# Shaping a nanobody to a bis(5'-nucleosyl)-tetraphosphatase

A soluble enzyme poses a problem of exchange. Its charged and polar groups are already satisfied by water, and a binder that displaces this water must offer suitable partners in return while fitting closely over any exposed nonpolar side chains. Here the enzyme is a bis(5'-nucleosyl)-tetraphosphatase from Traorella, possibly a single domain of it, and the binder is a nanobody. All structures and binding outcomes described below are computed predictions rather than measurements.

Target sequence: MEKSCGIILYTNIERKRYYLLIKDERGKIGFPKGHIEKNETELECALRETWEETSIMPDINSKFYKQIQYRLPNGSIKHVVYYLGYFEKQVPTHQQGYEHFEYLLLTYQEAIRALTHDNTKKILLDAESYLNQGWHYSF

Starting nanobody: QVQLQESGGGLVQAGGSLRLSCAVSGILVSETINYWYRQAPGKQRELVAIIFPKGTEYYADSAKGRFTISRDNTKNTVYLQMDNLKPEDTAVYYCNAIIDRDDYWGQGTQVTVSS

Computed backbone of the complex, before any changes:
């Protein structure tokens, strides 16, 4: 079983919500994420991978937690967990020694079209819905 | 019961130093992600620094080169050493600890930097 952890990053600019997506060298667009390390919690992994890939230190929304599972070609199960994090006035860049990404700061409608995989589109929809209905999902 | 209590704030002249402490009980700081935040009057809360269980440190641009986050696992305490303080560092400083899906906050300590 493989497990990766990531964060859906959002910010507000002039009272409009934007999501930060990353584009890798193969042109795939998604959220920052990476493999969990030994003795690392899911949230520690998510924050570490986000920092390594974007240099962003987000404010975590502890109530948002979503999982994706799918089968890899070798027959093993891949497990990905996502948190939701707010950031402000931070410019994304990669840490030294890590993959260079193109960074996309997009509205919901732009982001939903740009994401490469349907399972990440579903997670973004969940995040957008969660943020739009704050009191409802508080209880 | 989990409790976080900040201390070490106060009034200091510009260019001076302060060391903030966040004493933690009820959880082990060695197993938490610890944040320092600050909030000036009329402004949004601002992230200052993070320390991870493995000891990795991260700093906001406003803090780099002047502030140092650290942890003493035997005293179960997180620190923020603040050097070369400026009037714009005036704020209430909060510590925060995250473990699993729970987060815990201190009450804050006032730092005031005079010209």
């Amino acid at each position: 079983m493989e497990k990766s952890c990531g964060i859906i990053l959002y910010t507000n600019i002039e009272r409009k919500r934007y999501y930060l997506l990353i584009k890798d060298e193969r042109g795939k667009i998604g959220f920052p994420k990476g493999h969990i390390e030994k003795n690392e919690t899911e949230l520690e992994c998510a924050l570490r991978e986000t920092w390594e890939e974007t240099s962003i230190m987000p404010d975590i929304n502890s109530k948002f937690y979503k999982q994706i599972q799918y089968r890899l070609p070798n027959g093993s199960i891949k497990h990905v967990v996502y948190y939701l994090g707010y950031f402000e006035k931070q410019v994304p860049t990669h840490q030294q020694g890590y993959e260079h990404f193109e960074y996309l700061l997009l509205t919901y409608q732009e982001a939903i079209r740009a994401l490469t995989h349907d399972n990440t589109k579903k997670i973004l929809l969940d995040a957008e819905s969660y943020l739009n209905q704050g009191w409802h999902y508080s209880f | 019961q989990v409790q976080l209590q900040e201390s070490g704030g106060g009034l200091v002249q510009a260019g001076g130093s302060l060391r903030l402490s966040c004493a933690v009980s009820g959880i082990l700081v060695s197993e938490t992600i610890n944040y320092w935040y600050r909030q000036a009057p009329g402004k949004q809360r601002e992230l200052v620094a993070i320390i991870f269980p493995k000891g990795t440190e991260y700093y906001a641009d406003s803090a780099k080169g002047r502030f140092t986050i650290s942890r003493d696992n035997t005293k179960n305490t997180v620190y923020l050493q603040m050097d070369n303080l400026k009037p714009e560092d005036t704020a209430v400083y909060y510590c925060n600890a995250i473990i699993d899906r729970d987060d815990y906050w201190g009450q804050g300590t006032q730092v005031t930097v005079s010209s």

Residues are numbered sequentially along each chain, without an antibody numbering scheme, and CDR1, CDR2 and CDR3 are the nanobody's variable loops. Each variant is made from, and compared with, the baseline, meaning the best design so far. The first baseline is the starting nanobody, which has no reliably predicted position on the target.

## I33L + Y59L + D103P

Once I33L + Y59L + D103P is introduced, the nanobody is predicted to become a weaker binder. The substitutions rearrange a nonpolar side chain in CDR1, remove an aromatic ring from CDR2 and replace an acid with proline in CDR3. Neither design docks convincingly, so contacts cannot explain the decline. The baseline stays.

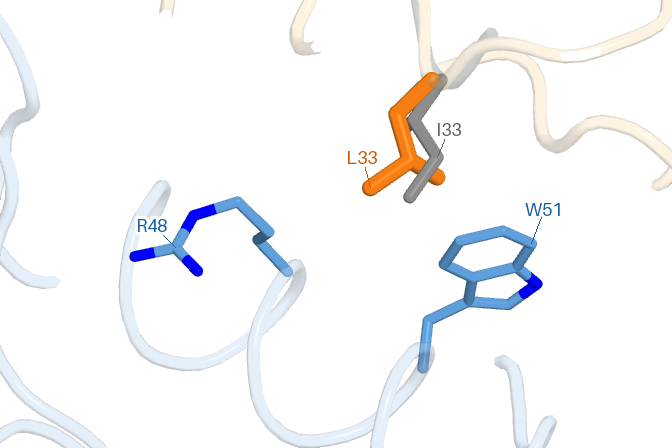
I33L near the target's Arg48 and Trp51, with the old binder laid onto the new pose; in close-ups the old side chain is gray, the new one orange and target residues blue. In every panel, a dashed line is a polar contact in that particular model; the text counts only contacts that most of the models share.

## F52L + I98P + D103W

Under the F52L + I98P + D103W variant, interaction with the target is expected to be disfavoured. CDR2 loses a ring, while CDR3 gains a backbone-restricting proline and a bulky tryptophan. The binding geometry remains uncertain, and no one substitution can be blamed. The variant is discarded.

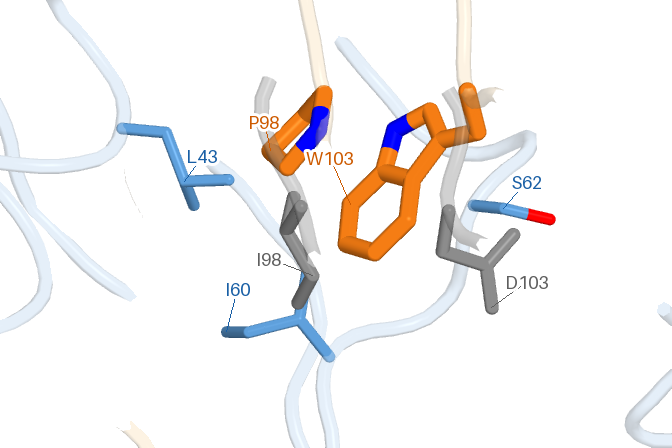
D103W and I98P with the target's Leu43, Ile60 and Ser62.

## I98K

Provided I98K is present, the starting nanobody's predicted hold on the target loosens. A branched hydrocarbon in CDR3 becomes a flexible, positively charged side chain, but there are no dependable contacts to account for the result. The baseline keeps Ile98.

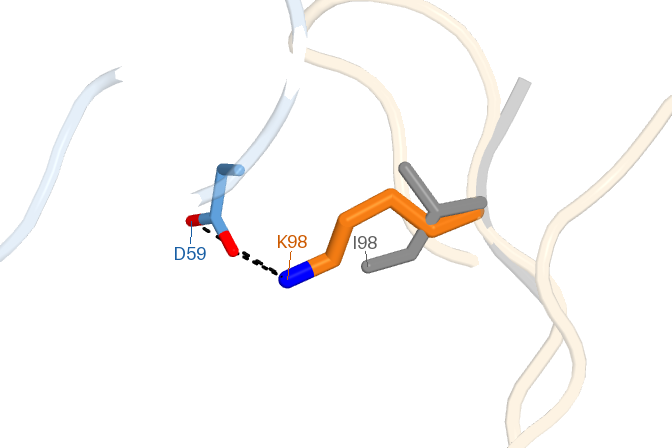
I98K near the target's Asp59, with the old binder laid onto the new pose.

## E57T + Y58I + D103N

With E57T + Y58I + D103N in place, computed binding is weaker than for the baseline. Two negative charges disappear, one each from CDR2 and CDR3, and an aromatic residue in CDR2 becomes aliphatic. No clear interface emerges to interpret, and the set is dropped.

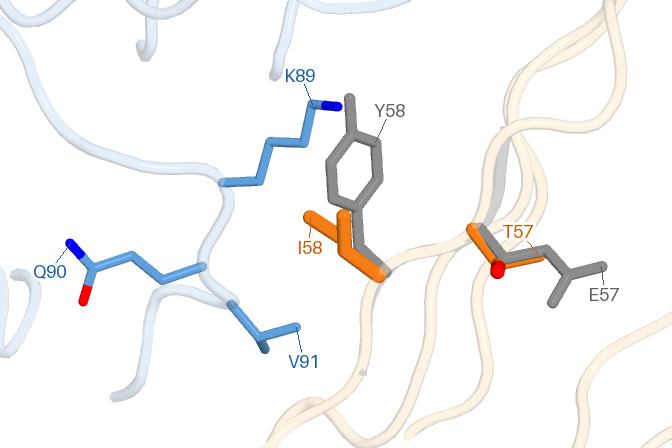
Y58I and E57T near the target's Lys89, Gln90 and Val91, with the old binder laid onto the new pose.

## I33M + F52W + P53Y

Once I33M + F52W + P53Y is introduced, the model again describes a weaker binder. CDR1 gains a flexible methionine and CDR2 two larger aromatic side chains. The added bulk yields no settled pose, so the cause of the loss is unknown, and none of the three is kept.

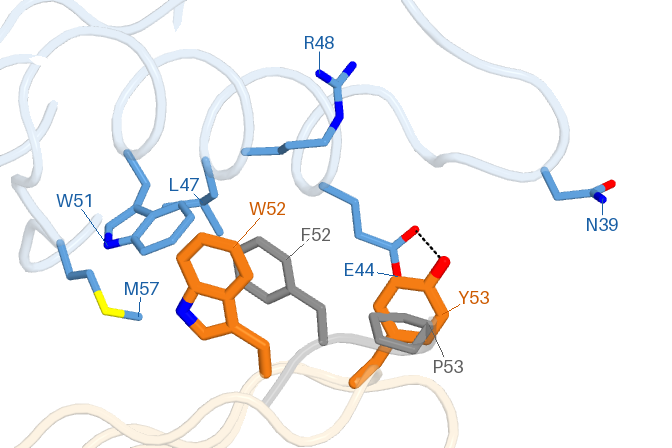
F52W and P53Y with target residues including Glu44, Leu47 and Trp51.

## I99T

Under the I99T variant, the predicted interaction is disfavoured. Threonine preserves the branching of this CDR3 residue but is smaller and carries a hydroxyl. Neither side chain can be assigned a target partner with confidence, and the baseline is unchanged.

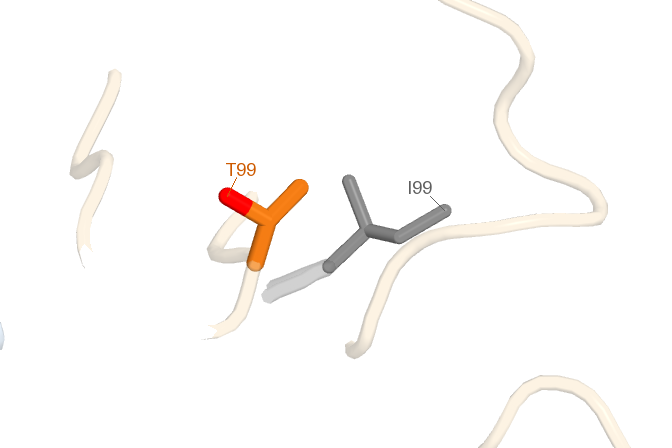
I99T, with no target residue close enough to be drawn.

## Y35D

Provided Y35D is present, the binder's hold is expected to loosen. A broad aromatic side chain in CDR1 gives way to a short acid. The placement on the target is still unresolved, leaving the result without a structural explanation. Tyr35 is retained.

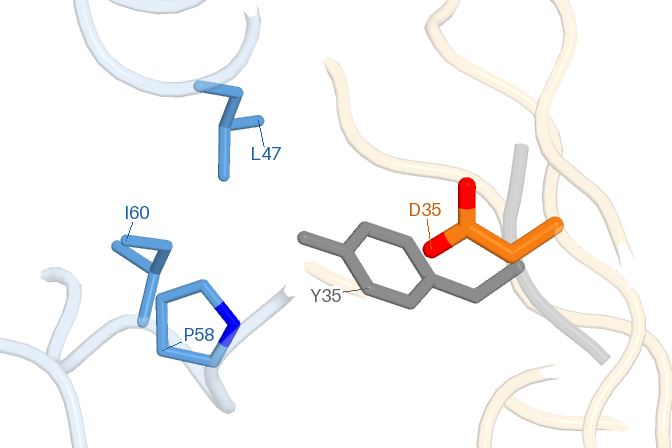
Y35D with the target's Leu47, Pro58 and Ile60.

## Y58R

With Y58R in place, predicted binding is far stronger than for the baseline. A well-defined complex appears, in which Arg58 of CDR2 lies against the target's helical Trp51 and loop residue Met57.

Arginine can rest its flat, charged tip on an aromatic ring in a cation–π interaction, while its hydrocarbon stem meets a nonpolar neighbour. That combination plausibly suits this tryptophan and methionine better than tyrosine does. Y58R is carried forward in the new baseline.

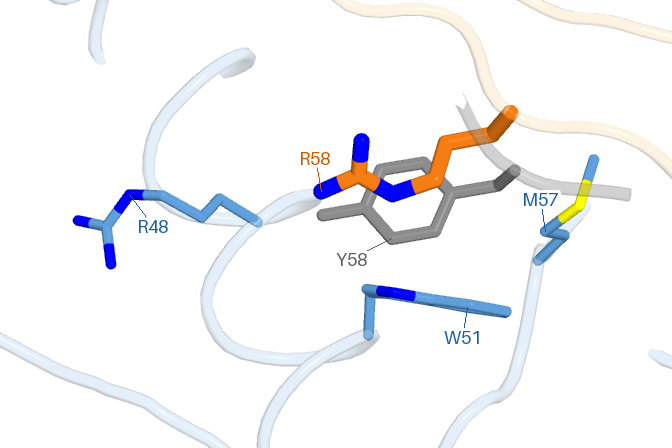
Y58R with the target's Arg48, Trp51 and Met57.

## F52Y

Once F52Y is introduced, the nanobody becomes a weaker binder in the prediction. Phe52 of CDR2 rests on both Glu44 and Leu47 of a target helix, whereas Tyr52 keeps only Leu47. The sole chemical difference is a hydroxyl, which may shift the ring away from a close fit. The baseline keeps phenylalanine.

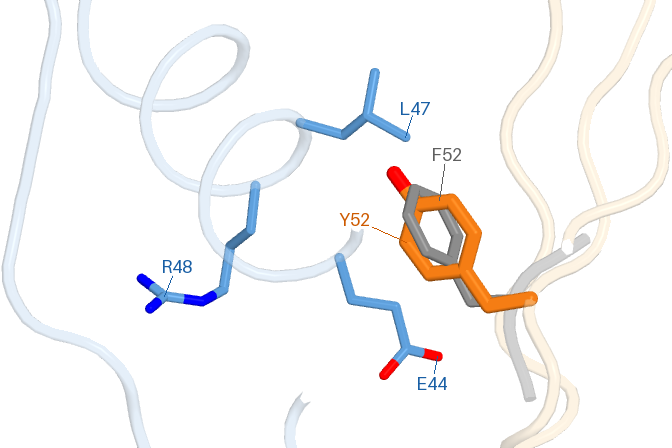
F52Y with the target's Glu44, Leu47 and Arg48.

## I33R

Under the I33R variant, the modelled interaction is strongly disfavoured. In the baseline, Ile33 of CDR1 nestles against the target's Leu43, Glu44 and Leu47; with arginine, the complex loses its defined pose. A nearby glutamate might seem to invite a positive charge, but the two leucines probably make this a poor place for a long, charged side chain. Ile33 stays.

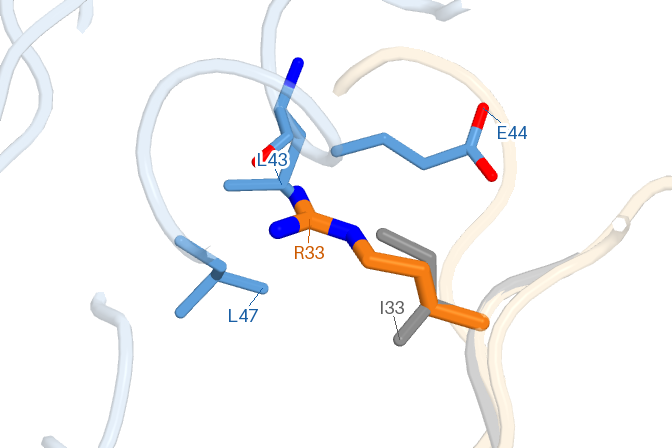
I33R with the target's Leu43, Glu44 and Leu47, the variant laid onto the earlier design's pose.

## P53N + K54Y + R101I

Provided P53N + K54Y + R101I is present, the predicted hold loosens sharply. In the baseline's CDR2, Pro53 contacts the target's Glu44, and Lys54 brushes its Glu37, Asn39, Glu40 and Glu44. In CDR3, Arg101 lies on the target's Tyr65.

The variant can no longer be placed reliably. Removing two positive charges from a binder facing an acidic surface could contribute, but the three effects cannot be separated here. The baseline stands.

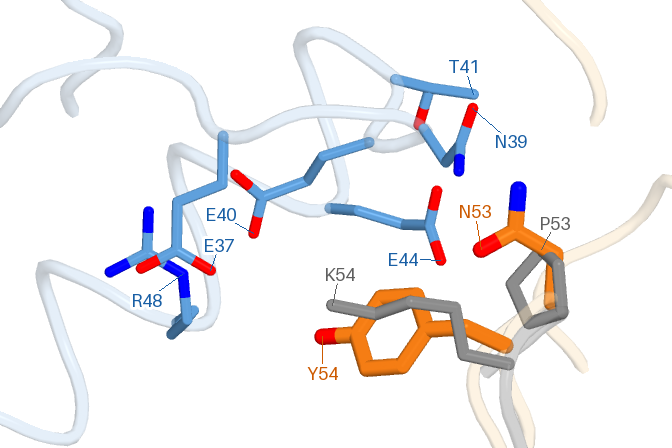
K54Y and P53N with target residues including Glu37, Asn39, Glu40 and Glu44, the variant laid onto the earlier design's pose.

## R101M

With R101M in place, binding is computed to be far weaker than for the baseline. Changing only this CDR3 residue, which contacts the target's Tyr65, is enough to lose the defined pose. Methionine is long and flexible but, like the isoleucine of the previous variant, lacks arginine's flat, charged tip. A cation–π contribution is therefore a reasonable inference. Arg101 is retained.

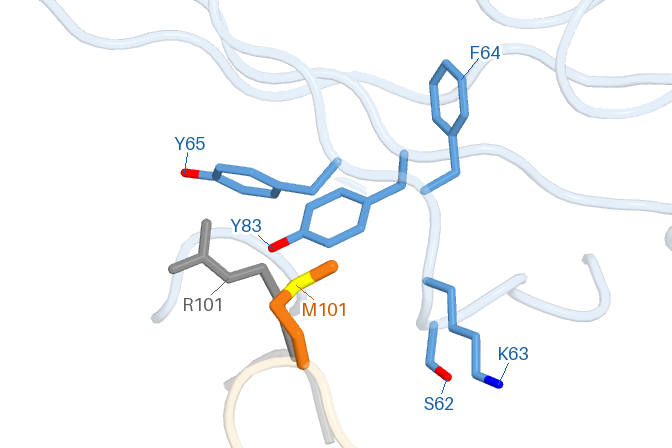
R101M with target residues including Ser62, Tyr65 and Tyr83.

## Y59S

Once Y59S is introduced, the nanobody is predicted to be neither a tighter nor a weaker binder. Residue 59 of CDR2 only grazes the target's Met57, whether as tyrosine or serine, so its ring seems to contribute little. The neighbouring Arg58 loses its own contact with Met57 at no evident cost. The baseline is unchanged.

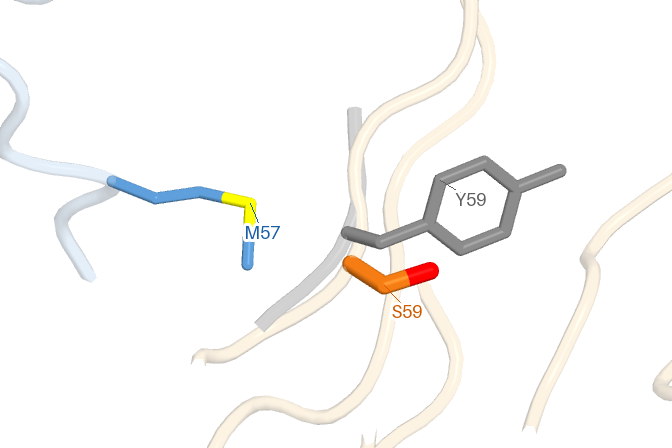
Y59S with the target's Met57.

## Y59R

Under the Y59R variant, the expected interaction is essentially unaffected. Arg59 makes the same marginal contact with the target's Met57, while the framework's Arg45 loses contact with the target's Tyr137. Aromatic, small and charged side chains perform alike at position 59, suggesting that it lies at the edge of the interface. Tyr59 stays.

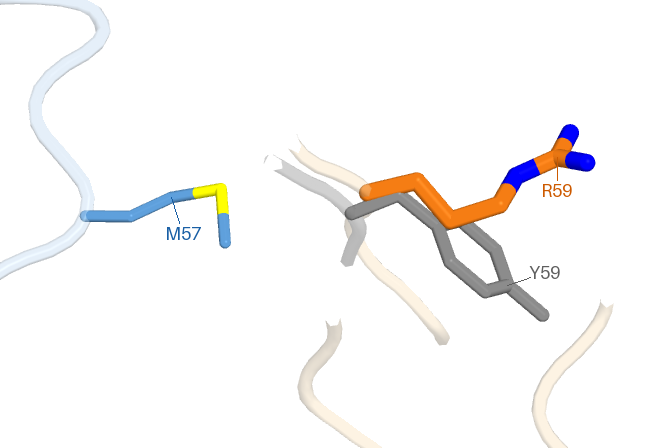
Y59R with the target's Met57.

## Y35G + F52L + D102F

Provided Y35G + F52L + D102F is present, the modelled hold loosens. Gly35 in CDR1 gives up tyrosine's light contacts with the target's Leu47, Pro58 and Ile60. Leu52 in CDR2 keeps the target's Glu44 but loses Leu47, and Phe102 in CDR3 finds no steady partner where aspartate skims the target's Ser62.

The binder's Ile33 and Arg45 also lose contact with the target's Glu44 and Tyr137, respectively. Thinner packing is a likely cause, though it cannot be traced to one substitution. The variant is set aside.

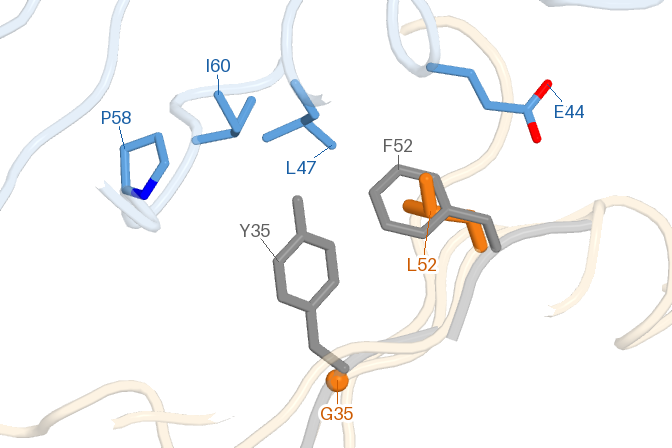
F52L and Y35G with the target's Glu44, Leu47, Pro58 and Ile60.

## P53R

With P53R in place, predicted binding is stronger than for the baseline. Proline at this CDR2 position merely rests against the target's Glu44. Arginine preserves that packing, forms a salt bridge with Glu44 and hydrogen-bonds to the backbone of the target's Asn39.

Its reach and charge appear well matched to this acidic junction of loop and helix, enough to outweigh the loss of contact between the binder's Ile33 and the target's Leu47. P53R joins Y58R in the baseline.

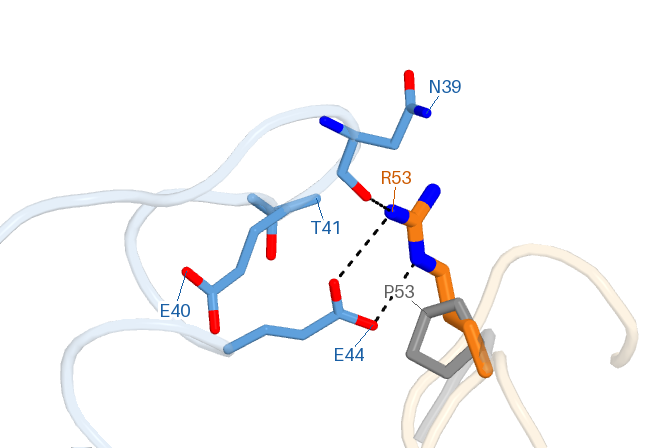
P53R with the target's Asn39, Glu40, Thr41 and Glu44.

## R53H

Once R53H is introduced, the nanobody is expected to become a weaker binder. His53 packs against the target's Glu44 and hydrogen-bonds to it through both side chain and backbone, but the salt bridge and the bond to Asn39 are gone. Histidine is shorter and usually uncharged, which probably explains these losses.

Elsewhere, the binder's Ile98 gains contact with the target's Ser62, while its Asp103 loses packing and a hydrogen bond there, and its Arg45 leaves the target's Phe139. Arg53 is kept.

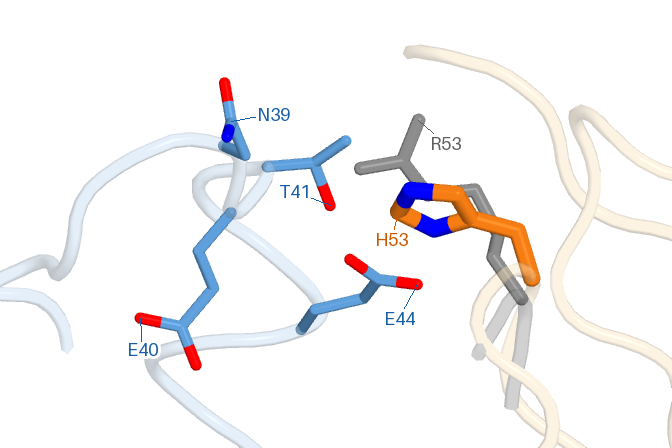
R53H with the target's Asn39, Glu40, Thr41 and Glu44.

## I33V + I98K + I99T

Under the I33V + I98K + I99T variant, the predicted interaction is favoured. Val33 in CDR1 preserves isoleucine's contacts with the target's Leu43 and Glu44. In CDR3, Lys98 keeps Leu43 and adds both packing against the target's Ile60 and a hydrogen bond to its backbone, as suits a hydrocarbon stem ending in a donor. Thr99 bonds through its own backbone to the target's Ser62, where Ile99 has no steady contact.

The binder's unchanged Asp100 now packs against the target's Glu42 and hydrogen-bonds to its backbone, although this brings two negative charges close together.

The gain belongs to the group, and all three substitutions are carried forward. I98K and I99T each weaken predicted binding when made alone in the starting nanobody, so their value seems to depend on context, perhaps on one another or on an already established pose.

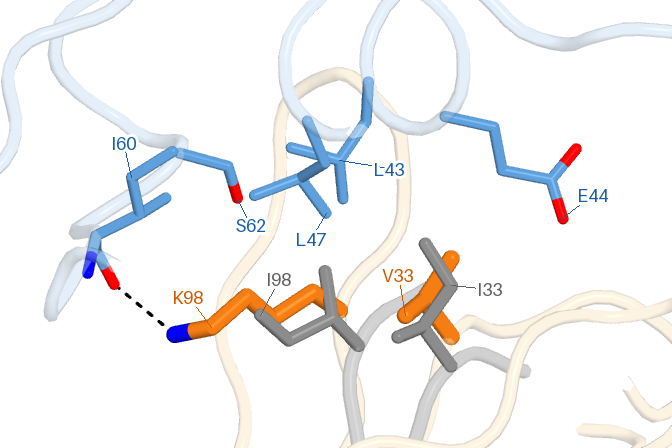
I33V and I98K with the target's Leu43, Glu44, Leu47, Ile60 and Ser62.

## The resulting design

The best design overall carries I33V + P53R + Y58R + I98K + I99T. It has a confidently modelled interface and is predicted to bind far better than the starting nanobody.

Final nanobody: QVQLQESGGGLVQAGGSLRLSCAVSGILVSETVNYWYRQAPGKQRELVAIIFRKGTERYADSAKGRFTISRDNTKNTVYLQMDNLKPEDTAVYYCNAKTDRDDYWGQGTQVTVSS

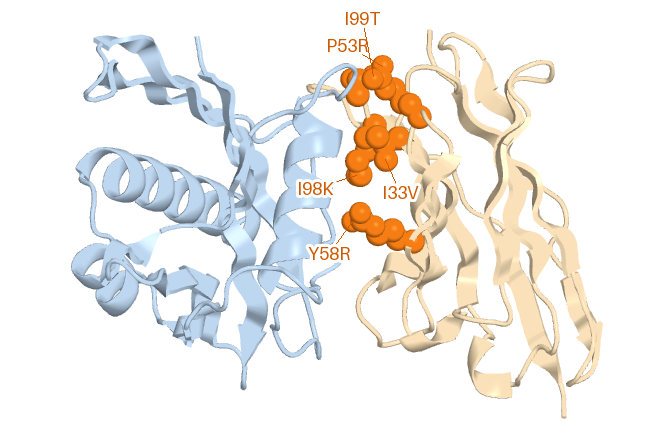
The whole final complex, with the target pale blue, the binder pale orange and the side chains that differ from the start as orange spheres.

## What the target asks of a binder

The predictions favour arginine at three binder positions: Arg58 against the target's Trp51 and Met57, Arg101 against its Tyr65, and Arg53 reaching its Glu44 and the backbone of Asn39. Single substitutions support each of these. Along the target's Leu43, Glu44 and Leu47, the preference is for nonpolar packing, supplied by valine or isoleucine at position 33 and phenylalanine at 52.

In the final model, CDR3 adds hydrogen bonds that largely involve backbone atoms. Lys98 engages the target's Ile60, Thr99 its Ser62, and Asp100 its Glu42, Leu43 and Tyr83. Other binder residues complete the interface, though their importance is untested: Tyr37 and Arg45 pair with the target's Asp59, Gln44 hydrogen-bonds to its Tyr86, and Leu47 and Ile50 cover its Met57.

Binder position 59 tolerates varied chemistry. The predictions argue against arginine at 33, an added hydroxyl at 52, histidine in place of Arg53 and a nonpolar replacement for Arg101. Positive charge is favoured where it can meet an aromatic ring, an accessible acid or a backbone oxygen, while the leucine patch is better served by a compact hydrophobic side chain.